The target is a ribonucleoprotein from the TACK group, or possibly one domain of it.

Target sequence: MQNLKPFQIETGKKPMEELLKLIGSPVLVKLKNGMSYKGNLVKIDNYMNIYLQNAEEYDDNEKQIASYGDIIIRGNNILYVINPSLA

Starting binder, a nanobody numbered sequentially along its chain: QVQLVESGGGLVQAGGSLRLSCGASGTTSNIVMIGWYRQASGKQRELVASILSSGSTDYADSVKGRFTISRDNAKNTVYLQMNSLKPEDTAVYYCKADKIVRERLRFYWGQGTQVTVSS

The predicted pose of the binder on its target:
């Protein structure tokens, strides 16, 4: 027997406050073009750009496309940032 | 597991409208995003509309102002309202859930529904 739940909705939270809690953690960053990046979040600047260490790039089928060292992701390209272990 | 089933596709004349539905069943907790993707023949699959668990939406430039993504949490359904359709919108449309399962992000795809826009 399975329990079906509706989609969860979060309201009222500022993205910067939630993102700052993730500094020092491994994160997954989803971009508007559909690509994802996994890496360690080390810094966020005032423009919502994020700085990842040991970044790996993934497509929408979970296939690793590339590995990068340290990268900067422009905030305007980001759909979401999560730490799956904190969900 | 979550299962996604698309419906609402079909043949429509240019300038017309269609409403696609993505029904979710199974375990729907911890879905971070539902996205609508499309794949035209011979092309790569592209994200055209997304809705986050927060309710925030985003659209590809090619569909802004014509397509609207929405959801009905009581029915576990996400919709794509497609207005002012053009022949270049012809594609198989897929819904996809980005869901956290046991501390990992997993992707679940529907089987797709064909949309054909005739001139």
């Amino acid at each position: 027997m399975q329990n079906l739940k509706p989609f969860q909705i979060e309201t009222g939270k500022k993205p910067m406050e939630e993102l700052l809690k993730l500094i020092g953690s491994p994160v997954l960053v989803k971009l508007k073009n559909g690509m994802s990046y996994k890496g360690n979040l080390v810094k966020i600047d005032n423009y919502m750009n994020i700085y990842l260490q040991n970044a790996e790039e993934y497509d929408d089928n979970e296939k690793q496309i590339a590995s990068y060292g340290d990268i900067i992701i422009r905030g305007n390209n980001i759909l979401y940032v999560i730490n799956p272990s904190l969900a | 597991q979550v299962q996604l089933v698309e419906s609402g596709g079909g043949l429509v004349q240019a300038g017309g409208s269609l409403r696609l539905s993505c029904g979710a069943s199974g375990t729907t907790s911890n879905i971070v995003m539902i996205g609508w993707y499309r794949q035209a023949s011979g092309k790569q699959r592209e994200l055209v509309a997304s809705i986050l668990s927060s309710g925030s939406t985003d659209y590809a430039d090619s569909v802004k102002g014509r397509f609207t993504i929405s959801r009905d949490n009581a029915k576990n359904t996400v919709y794509l309202q497609m207005n002012s359709l053009k022949p270049e919108d012809t594609a198989v449309y897929y819904c996809k859930a980005d869901k956290i399962v046991r501390e990992r992000l997993r992707f679940y795809w529907g089987q797709g529904t064909q949309v054909t826009v005739s001139s």

Every structure and outcome here is computed rather than measured, with each effect judged by comparing predicted interfaces.

Problem. The first round makes the swap Phe107→Ile in the binder's CDR3 loop. Phe107 lies against the target's Asp60, Asn61 and Glu62, and its backbone hydrogen-bonds to Glu62. What does isoleucine do here?

Solution. It is expected to help greatly, and the variant becomes the running best. Ile107 only grazes target Lys30 and Asp60, which does not explain the gain. Elsewhere, binder Leu47 meets target Leu79 and binder Glu103 gains contacts with target Pro84 and Ser85, while binder Asp58 and Lys96 lose some packing. The benefit may come from this wider resettling.

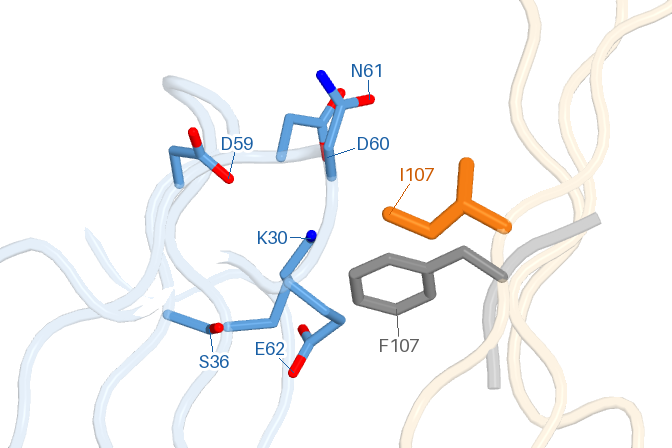
Phe107→Ile near target Lys30, Asp60, Asn61 and Glu62, with the old side chain gray, the new one orange and target residues blue. Each close-up shows one of several predicted models, with close polar atoms joined by dashes; the text follows the consensus of the predictions, so the two can differ.

Problem. Binder Leu105, in CDR3, rests on target Leu28, Lys30 and Glu62. How does Leu105→Lys fare?

Solution. This swap is expected to hurt badly, so leucine stays. Lys105 forms a salt bridge with target Glu62 and a hydrogen bond to Ser36, but it also brings a positive charge close to target Lys30. That repulsion, along with the cost of putting a charge beside target Leu28, probably outweighs the new bonds.

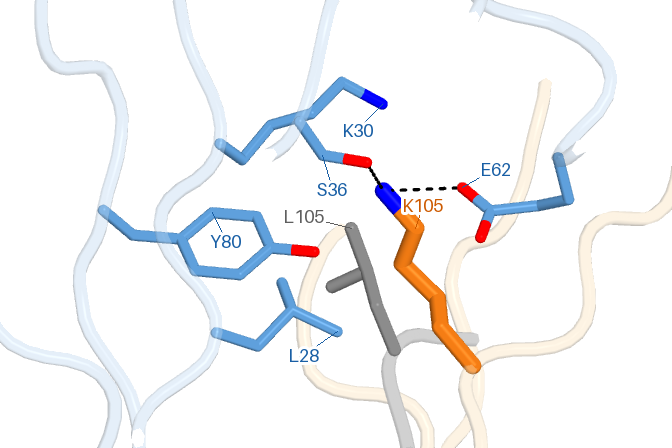
Leu105→Lys among target Leu28, Lys30, Ser36 and Glu62.

Problem. In CDR1, binder Asn30 just brushes target Ala87. Does Asn30→Asp matter?

Solution. Yes, it is expected to hurt, and it is dropped. Asp30 has only glancing contact with target Leu4 and Ala87, so the contacts offer no clear cause. Since the two side chains are nearly the same shape, the added negative charge is the likeliest suspect.

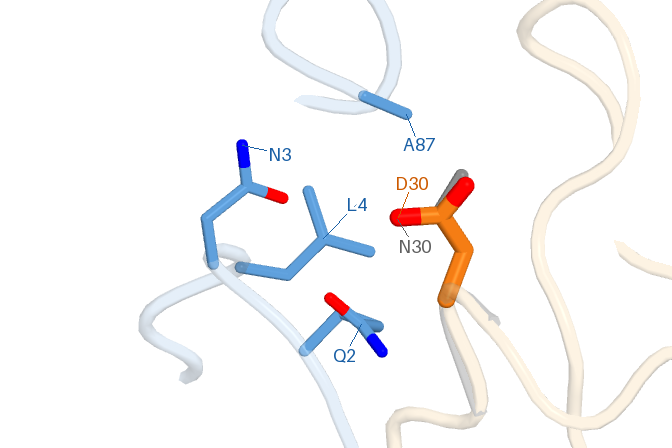
Asn30→Asp near target Leu4 and Ala87, with the old binder laid onto the new pose.

Problem. Binder Ser56, in CDR2, has no lasting contact with the target. What follows from Ser56→Gly?

Solution. Glycine is expected to help, and it joins the running best. Gly56 itself hardly reaches target Gln8, but nearby binder Ser54 now settles against target Lys5 and Pro6 and hydrogen-bonds to the Pro6 backbone. Glycine allows backbone angles that other residues resist, which may let the loop fit this stretch more closely.

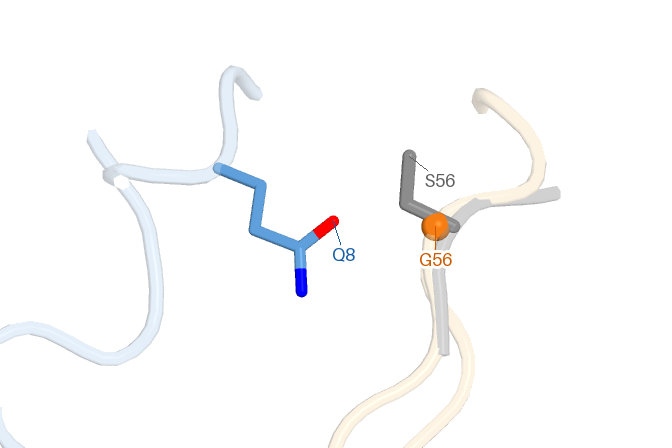
Ser56→Gly beside target Gln8, with the old binder laid onto the new pose.

Problem. This round combines Asn30→Asp, Ser54→Met and Leu105→Gly. In the running best, Asn30 touches target Leu4, Ser54 holds target Lys5 and Pro6, and Leu105 covers target Leu28, Lys30 and Glu62. What is the joint effect?

Solution. Together they are expected to hurt severely, and none is kept. The variant cannot be placed reliably on the target, so its contacts are unknown. Asp30 was already unfavorable alone, methionine may crowd the CDR2 contact, and glycine removes a packing side chain, but their shares cannot be separated.

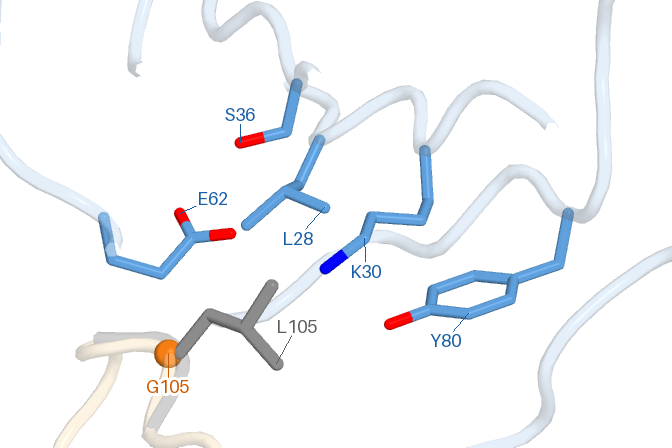
Leu105→Gly near target Leu28, Lys30 and Glu62, with the variant laid onto the earlier design's pose.

Problem. Binder Asn30 leans on target Leu4. What happens when Asn30→Gly removes its side chain?

Solution. Little is expected to change, and the running best stands. Gly30 only skims target Leu4, and binder Leu105 loses its contact with target Lys30. The asparagine seems dispensable, which supports the idea that aspartate's drawback was its charge.

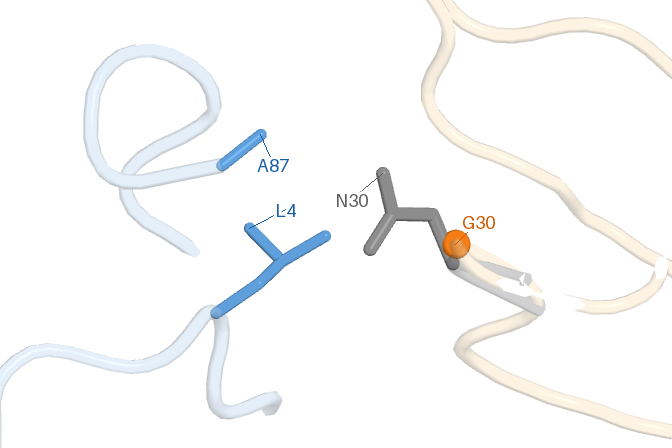
Asn30→Gly beside target Leu4 and Ala87.

Problem. Ile34→Arg, Asp58→Tyr and Ile107→Leu arrive together. Binder Ile34, in CDR1, has no stable target contact, Asp58 in CDR2 forms a salt bridge with target Lys32, and Ile107 lightly touches target Lys30 and the Asp60 to Glu62 loop. How does the combination do?

Solution. It is expected to help, and all three swaps enter the running best. Tyr58 lies against target Lys32 and Leu79, Leu107 nestles against target Asn61 and Glu62, and Arg34 makes no steady contact. Binder Met33 leaves target Leu79, and binder Asp98 loses its salt bridge to target Lys30. Better packing at 58 and 107 plausibly offsets the losses, though no single swap can take the credit.

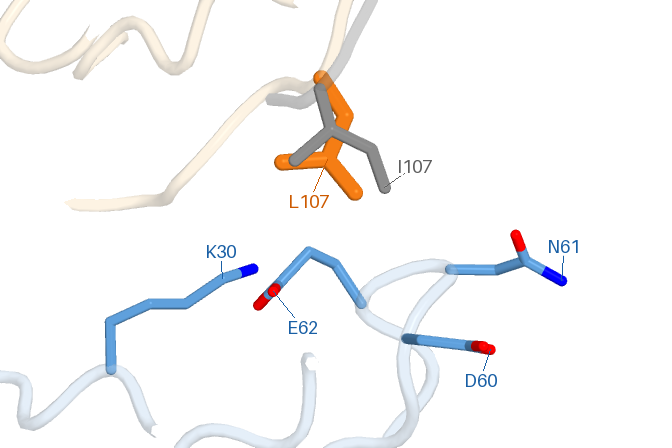
Ile107→Leu near target Lys30, Asp60, Asn61 and Glu62.

Problem. Consider Asn30→Gly with the CDR3 swaps Ile100→Val and Arg104→His. Asn30 contacts target Leu4, Ile100 sits against target Leu4 and Pro84, and Arg104 grazes target Lys38 and Tyr58. Which way does this round go?

Solution. The set is expected neither to help nor to hurt, and it is not adopted. Val100 keeps the old partners and adds target Ala87, His104 hydrogen-bonds to target Lys38, and Gly30 loosens from target Leu4. Small gains and losses may cancel, or each swap may simply be tolerated.

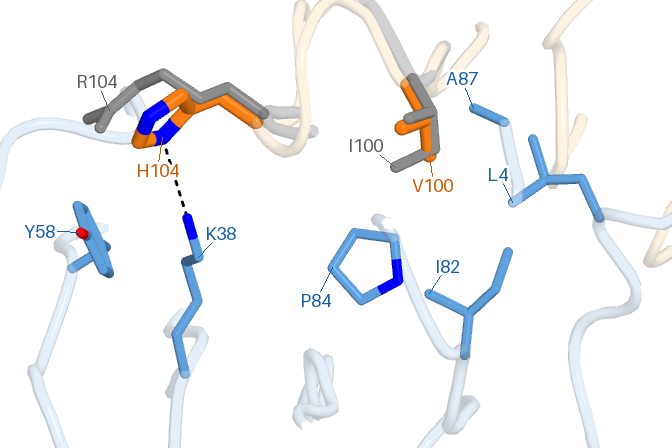
Ile100→Val and Arg104→His with target Leu4, Lys38, Tyr58, Pro84 and Ala87.

Problem. Binder Leu105 still lies across target Leu28, Lys30 and Glu62. What comes of Leu105→Phe?

Solution. No real difference is expected, so leucine remains. The ring keeps those contacts and also reaches target Ser36 and Tyr80. Set beside the lysine result, this suggests that the site needs a nonpolar side chain but gives no reward for extra area.

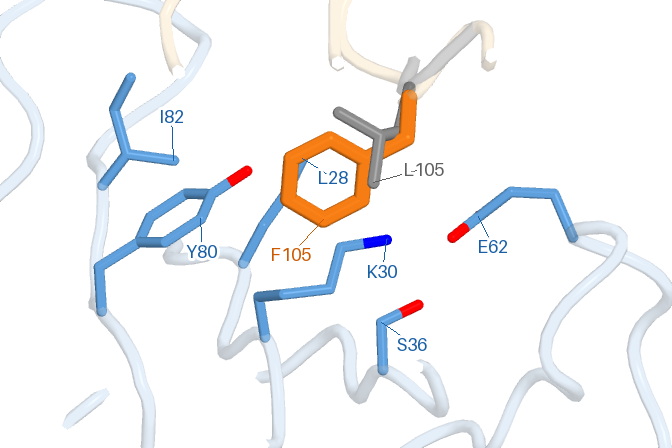
Leu105→Phe among target Leu28, Lys30, Ser36, Glu62 and Tyr80.

Problem. Binder Tyr58 presses against target Lys32 and Leu79. Does Tyr58→Trp shift the prediction?

Solution. The swap is expected to be neutral, and tyrosine is retained. Trp58 touches the same target residues. Either ring can probably cover the leucine and the hydrocarbon stem of the lysine, leaving little for the larger one to add.

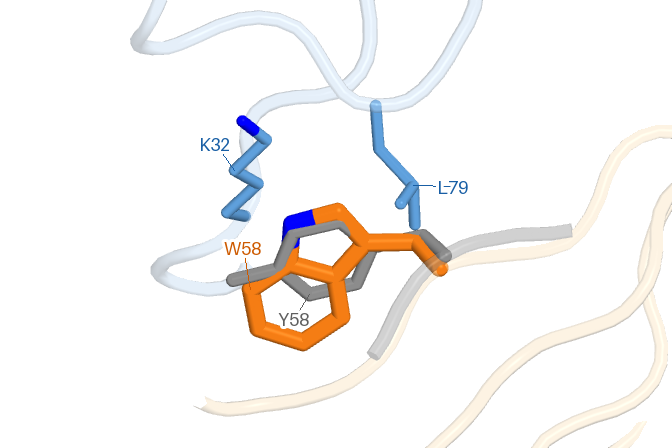
Tyr58→Trp beside target Lys32 and Leu79.

Problem. Binder Ser50, in CDR2, is only just within reach of target Leu79. What is the effect of Ser50→Asp?

Solution. It is expected to hurt a great deal, and serine stays. No trustworthy bound arrangement emerges, so there are no new contacts to inspect. One plausible reason is that a carboxylate beside the nonpolar target Leu79 would have to shed water without gaining a suitable partner.

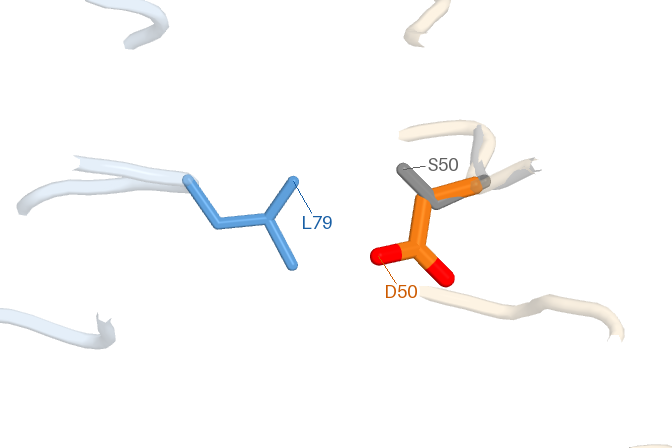
Ser50→Asp near target Leu79, with the variant laid onto the earlier design's pose.

Problem. Binder Ile100 touches target Leu4 and Pro84. How does the design respond to Ile100→Asp?

Solution. Aspartate is expected to hurt sharply and is discarded. Asp100 keeps both neighbors, adds target Ile82 and Ser85, and hydrogen-bonds to the Ser85 backbone. However, binder Val32 comes away from target Leu4 and Ile82, and binder Ser54 from target Lys5. A charge in this hydrophobic patch is probably costly and may disturb the packing around it.

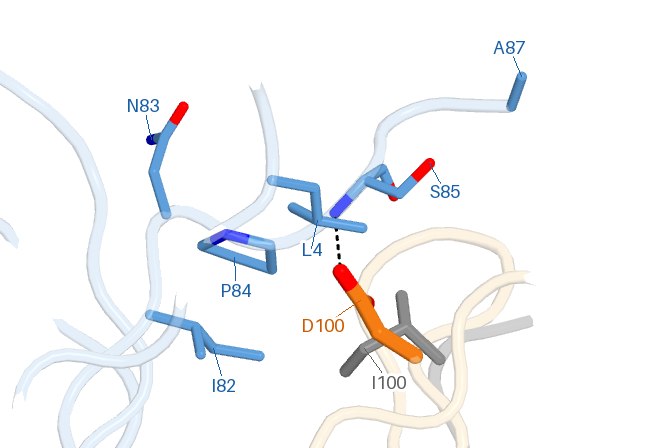
Ile100→Asp among target Leu4, Ile82, Pro84 and Ser85.

Problem. In CDR3, binder Glu103 rests on target Pro84 and Ser85, hydrogen-bonds to Ser85, and bonds through its backbone to target Lys38. What does Glu103→Leu do?

Solution. It is expected to leave things much as they are, and it is not carried forward. Leu103 keeps the backbone bond and still touches target Ser85, but gives up the Ser85 hydrogen bond and the Pro84 contact. Those side-chain interactions appear to contribute little.

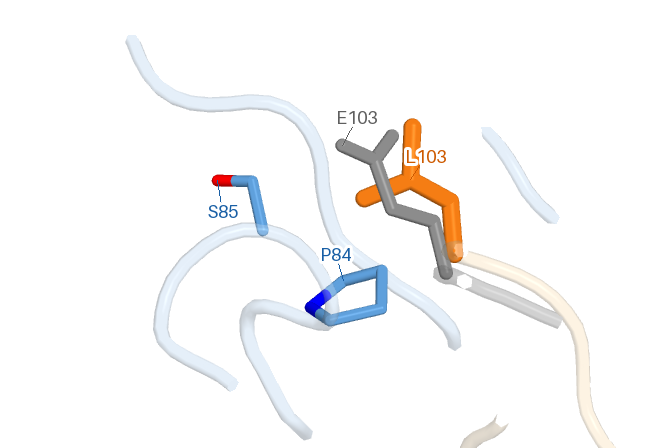
Glu103→Leu beside target Pro84 and Ser85.

Problem. This round joins Tyr58→His, Lys99→Val and Leu107→Ser. Tyr58 contacts target Lys32 and Leu79, Lys99 in CDR3 has no consistent target partner, and Leu107 lies against target Asn61 and Glu62. What is the result?

Solution. The trio is expected to hurt, leaving the running best unchanged. His58 keeps the same partners, Val99 still has none, and Ser107 trades packing for a hydrogen bond to target Glu62. Lost packing at 107 is a reasonable suspect, although this round does not isolate it.

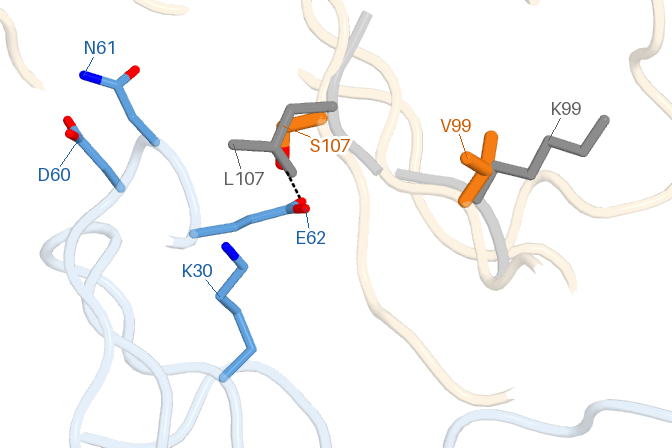
Leu107→Ser and Lys99→Val with target Lys30, Asp60, Asn61 and Glu62.

Problem. Binder Leu107, set against target Asn61 and Glu62, now changes alone. How does Leu107→Thr compare?

Solution. Threonine is expected to hurt, so leucine is kept. Like serine, Thr107 hydrogen-bonds to target Glu62 but no longer packs against the loop. Binder Asp98 also regains its salt bridge to target Lys30. These polar links apparently cannot replace what the larger leucine provides.

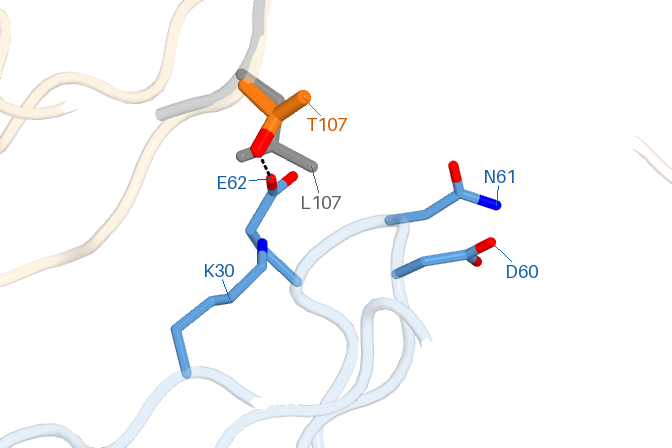
Leu107→Thr near target Lys30, Asn61 and Glu62.

Problem. Starting again from binder Leu107 on target Asn61 and Glu62, what about Leu107→Tyr?

Solution. The expected effect is negligible, and the running best holds. Tyr107 lies along target Asp60, Asn61 and Glu62 and hydrogen-bonds to Lys30 and Glu62, while binder Leu105 slips off target Lys30. Preserved packing may explain why tyrosine is tolerated where threonine is not. It also suggests that ring size alone was not the drawback of the original Phe107.

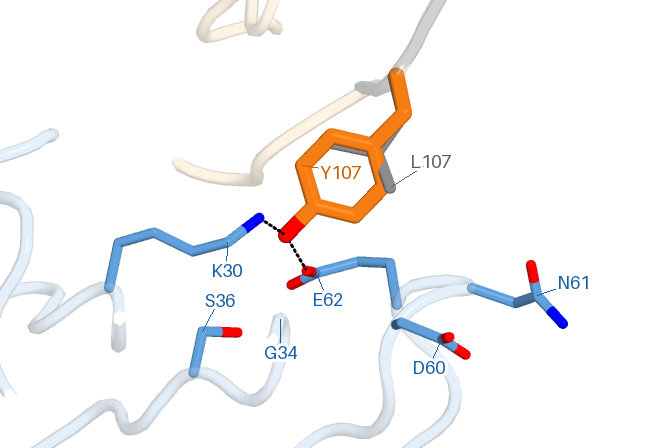
Leu107→Tyr among target Lys30, Asp60, Asn61 and Glu62.

Problem. Binder Ile100 meets target Leu4 and Pro84. What does Ile100→Val do by itself?

Solution. Valine is expected to do about as well as isoleucine, which stays. Val100 keeps both contacts and reaches target Ala87, as it did in the combined round. A slightly smaller branched, nonpolar side chain seems sufficient for this patch.

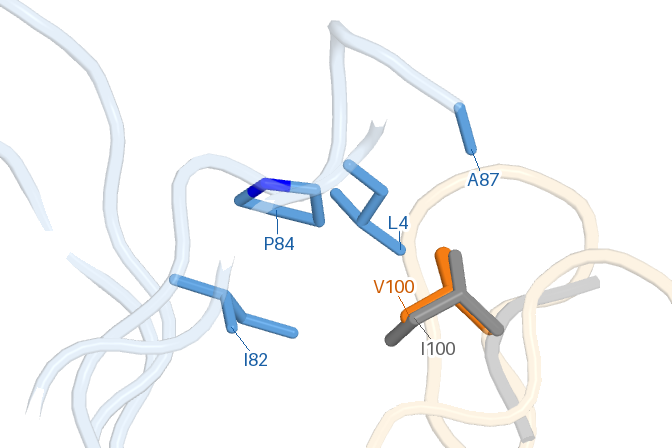
Ile100→Val with target Leu4, Ile82, Pro84 and Ala87.

Problem. Take Leu52→Tyr and Thr57→Ser in CDR2, with Asp98→Leu in CDR3. Leu52 contacts target Pro6, Gln8 and Tyr80, the Thr57 backbone hydrogen-bonds to target Gln8, and Asp98 both touches and hydrogen-bonds to target Tyr80. How does this variant fare?

Solution. These swaps are expected to hurt heavily, and all are set aside. The prediction yields no dependable placement on the target. Tyrosine may be too bulky at 52, and leucine at 98 cannot form a side-chain hydrogen bond to target Tyr80, but the blame cannot be assigned.

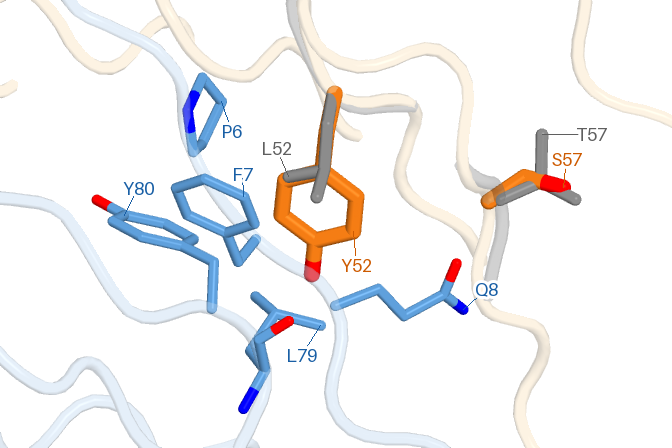
Leu52→Tyr and Thr57→Ser near target Pro6, Gln8 and Tyr80, with the variant laid onto the earlier design's pose.

Problem. With binder Ile100 still against target Leu4 and Pro84, what follows from Ile100→Phe?

Solution. The ring is expected to hurt and is not kept. Phe100 adds contacts with target Leu28 and Ile82, while binder Glu103 loses its hydrogen bond to target Ser85. That bond seemed dispensable earlier, so an awkward fit of the larger side chain is the likelier cause.

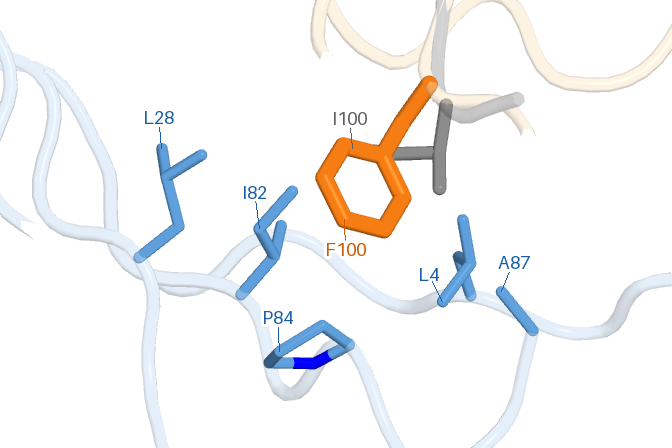
Ile100→Phe among target Leu4, Leu28, Ile82 and Pro84.

The overall best design carries Ile34→Arg, Ser56→Gly, Asp58→Tyr and Phe107→Leu, the last reached by way of isoleucine. Its interface is modelled with confidence, and it is predicted to be far better than the starting binder.

Final sequence: QVQLVESGGGLVQAGGSLRLSCGASGTTSNIVMRGWYRQASGKQRELVASILSSGGTYYADSVKGRFTISRDNAKNTVYLQMNSLKPEDTAVYYCKADKIVRERLRLYWGQGTQVTVSS

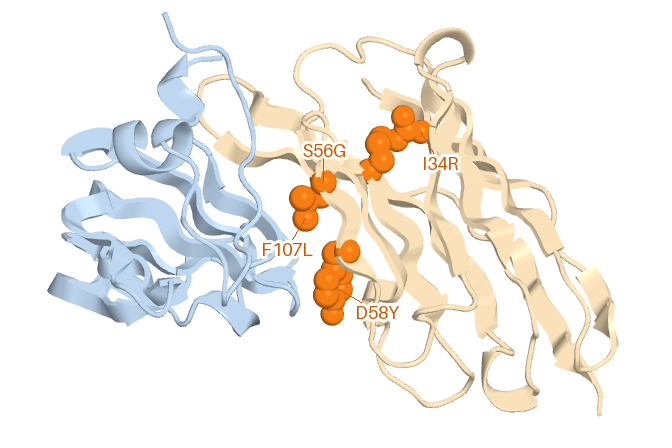
The whole final complex, with the target pale blue, the binder pale orange and the side chains that differ from the start as orange spheres.

The predictions favor a binder whose CDR3 packs against this target through uncharged side chains. Binder position 100 suits isoleucine or valine against target Leu4 and Pro84. Position 105 suits leucine or phenylalanine over target Leu28, Lys30 and Glu62, and position 107 suits leucine or tyrosine against target Asn61 and Glu62.

In CDR2, they favor glycine at 56 and accept tyrosine or tryptophan at 58, against target Lys32 and Leu79. Binder Val32, Met33, Leu52 and Asp98 surround target Tyr80 in the model and seem worth preserving, although none was changed alone. Position 103 appears more forgiving.

The predictions argue against aspartate at binder positions 30, 50 and 100, lysine at 105, phenylalanine at 100 and small polar residues at 107. At 100, 105 and 107, a new hydrogen bond or salt bridge is not expected to make up for a misplaced charge or lost packing.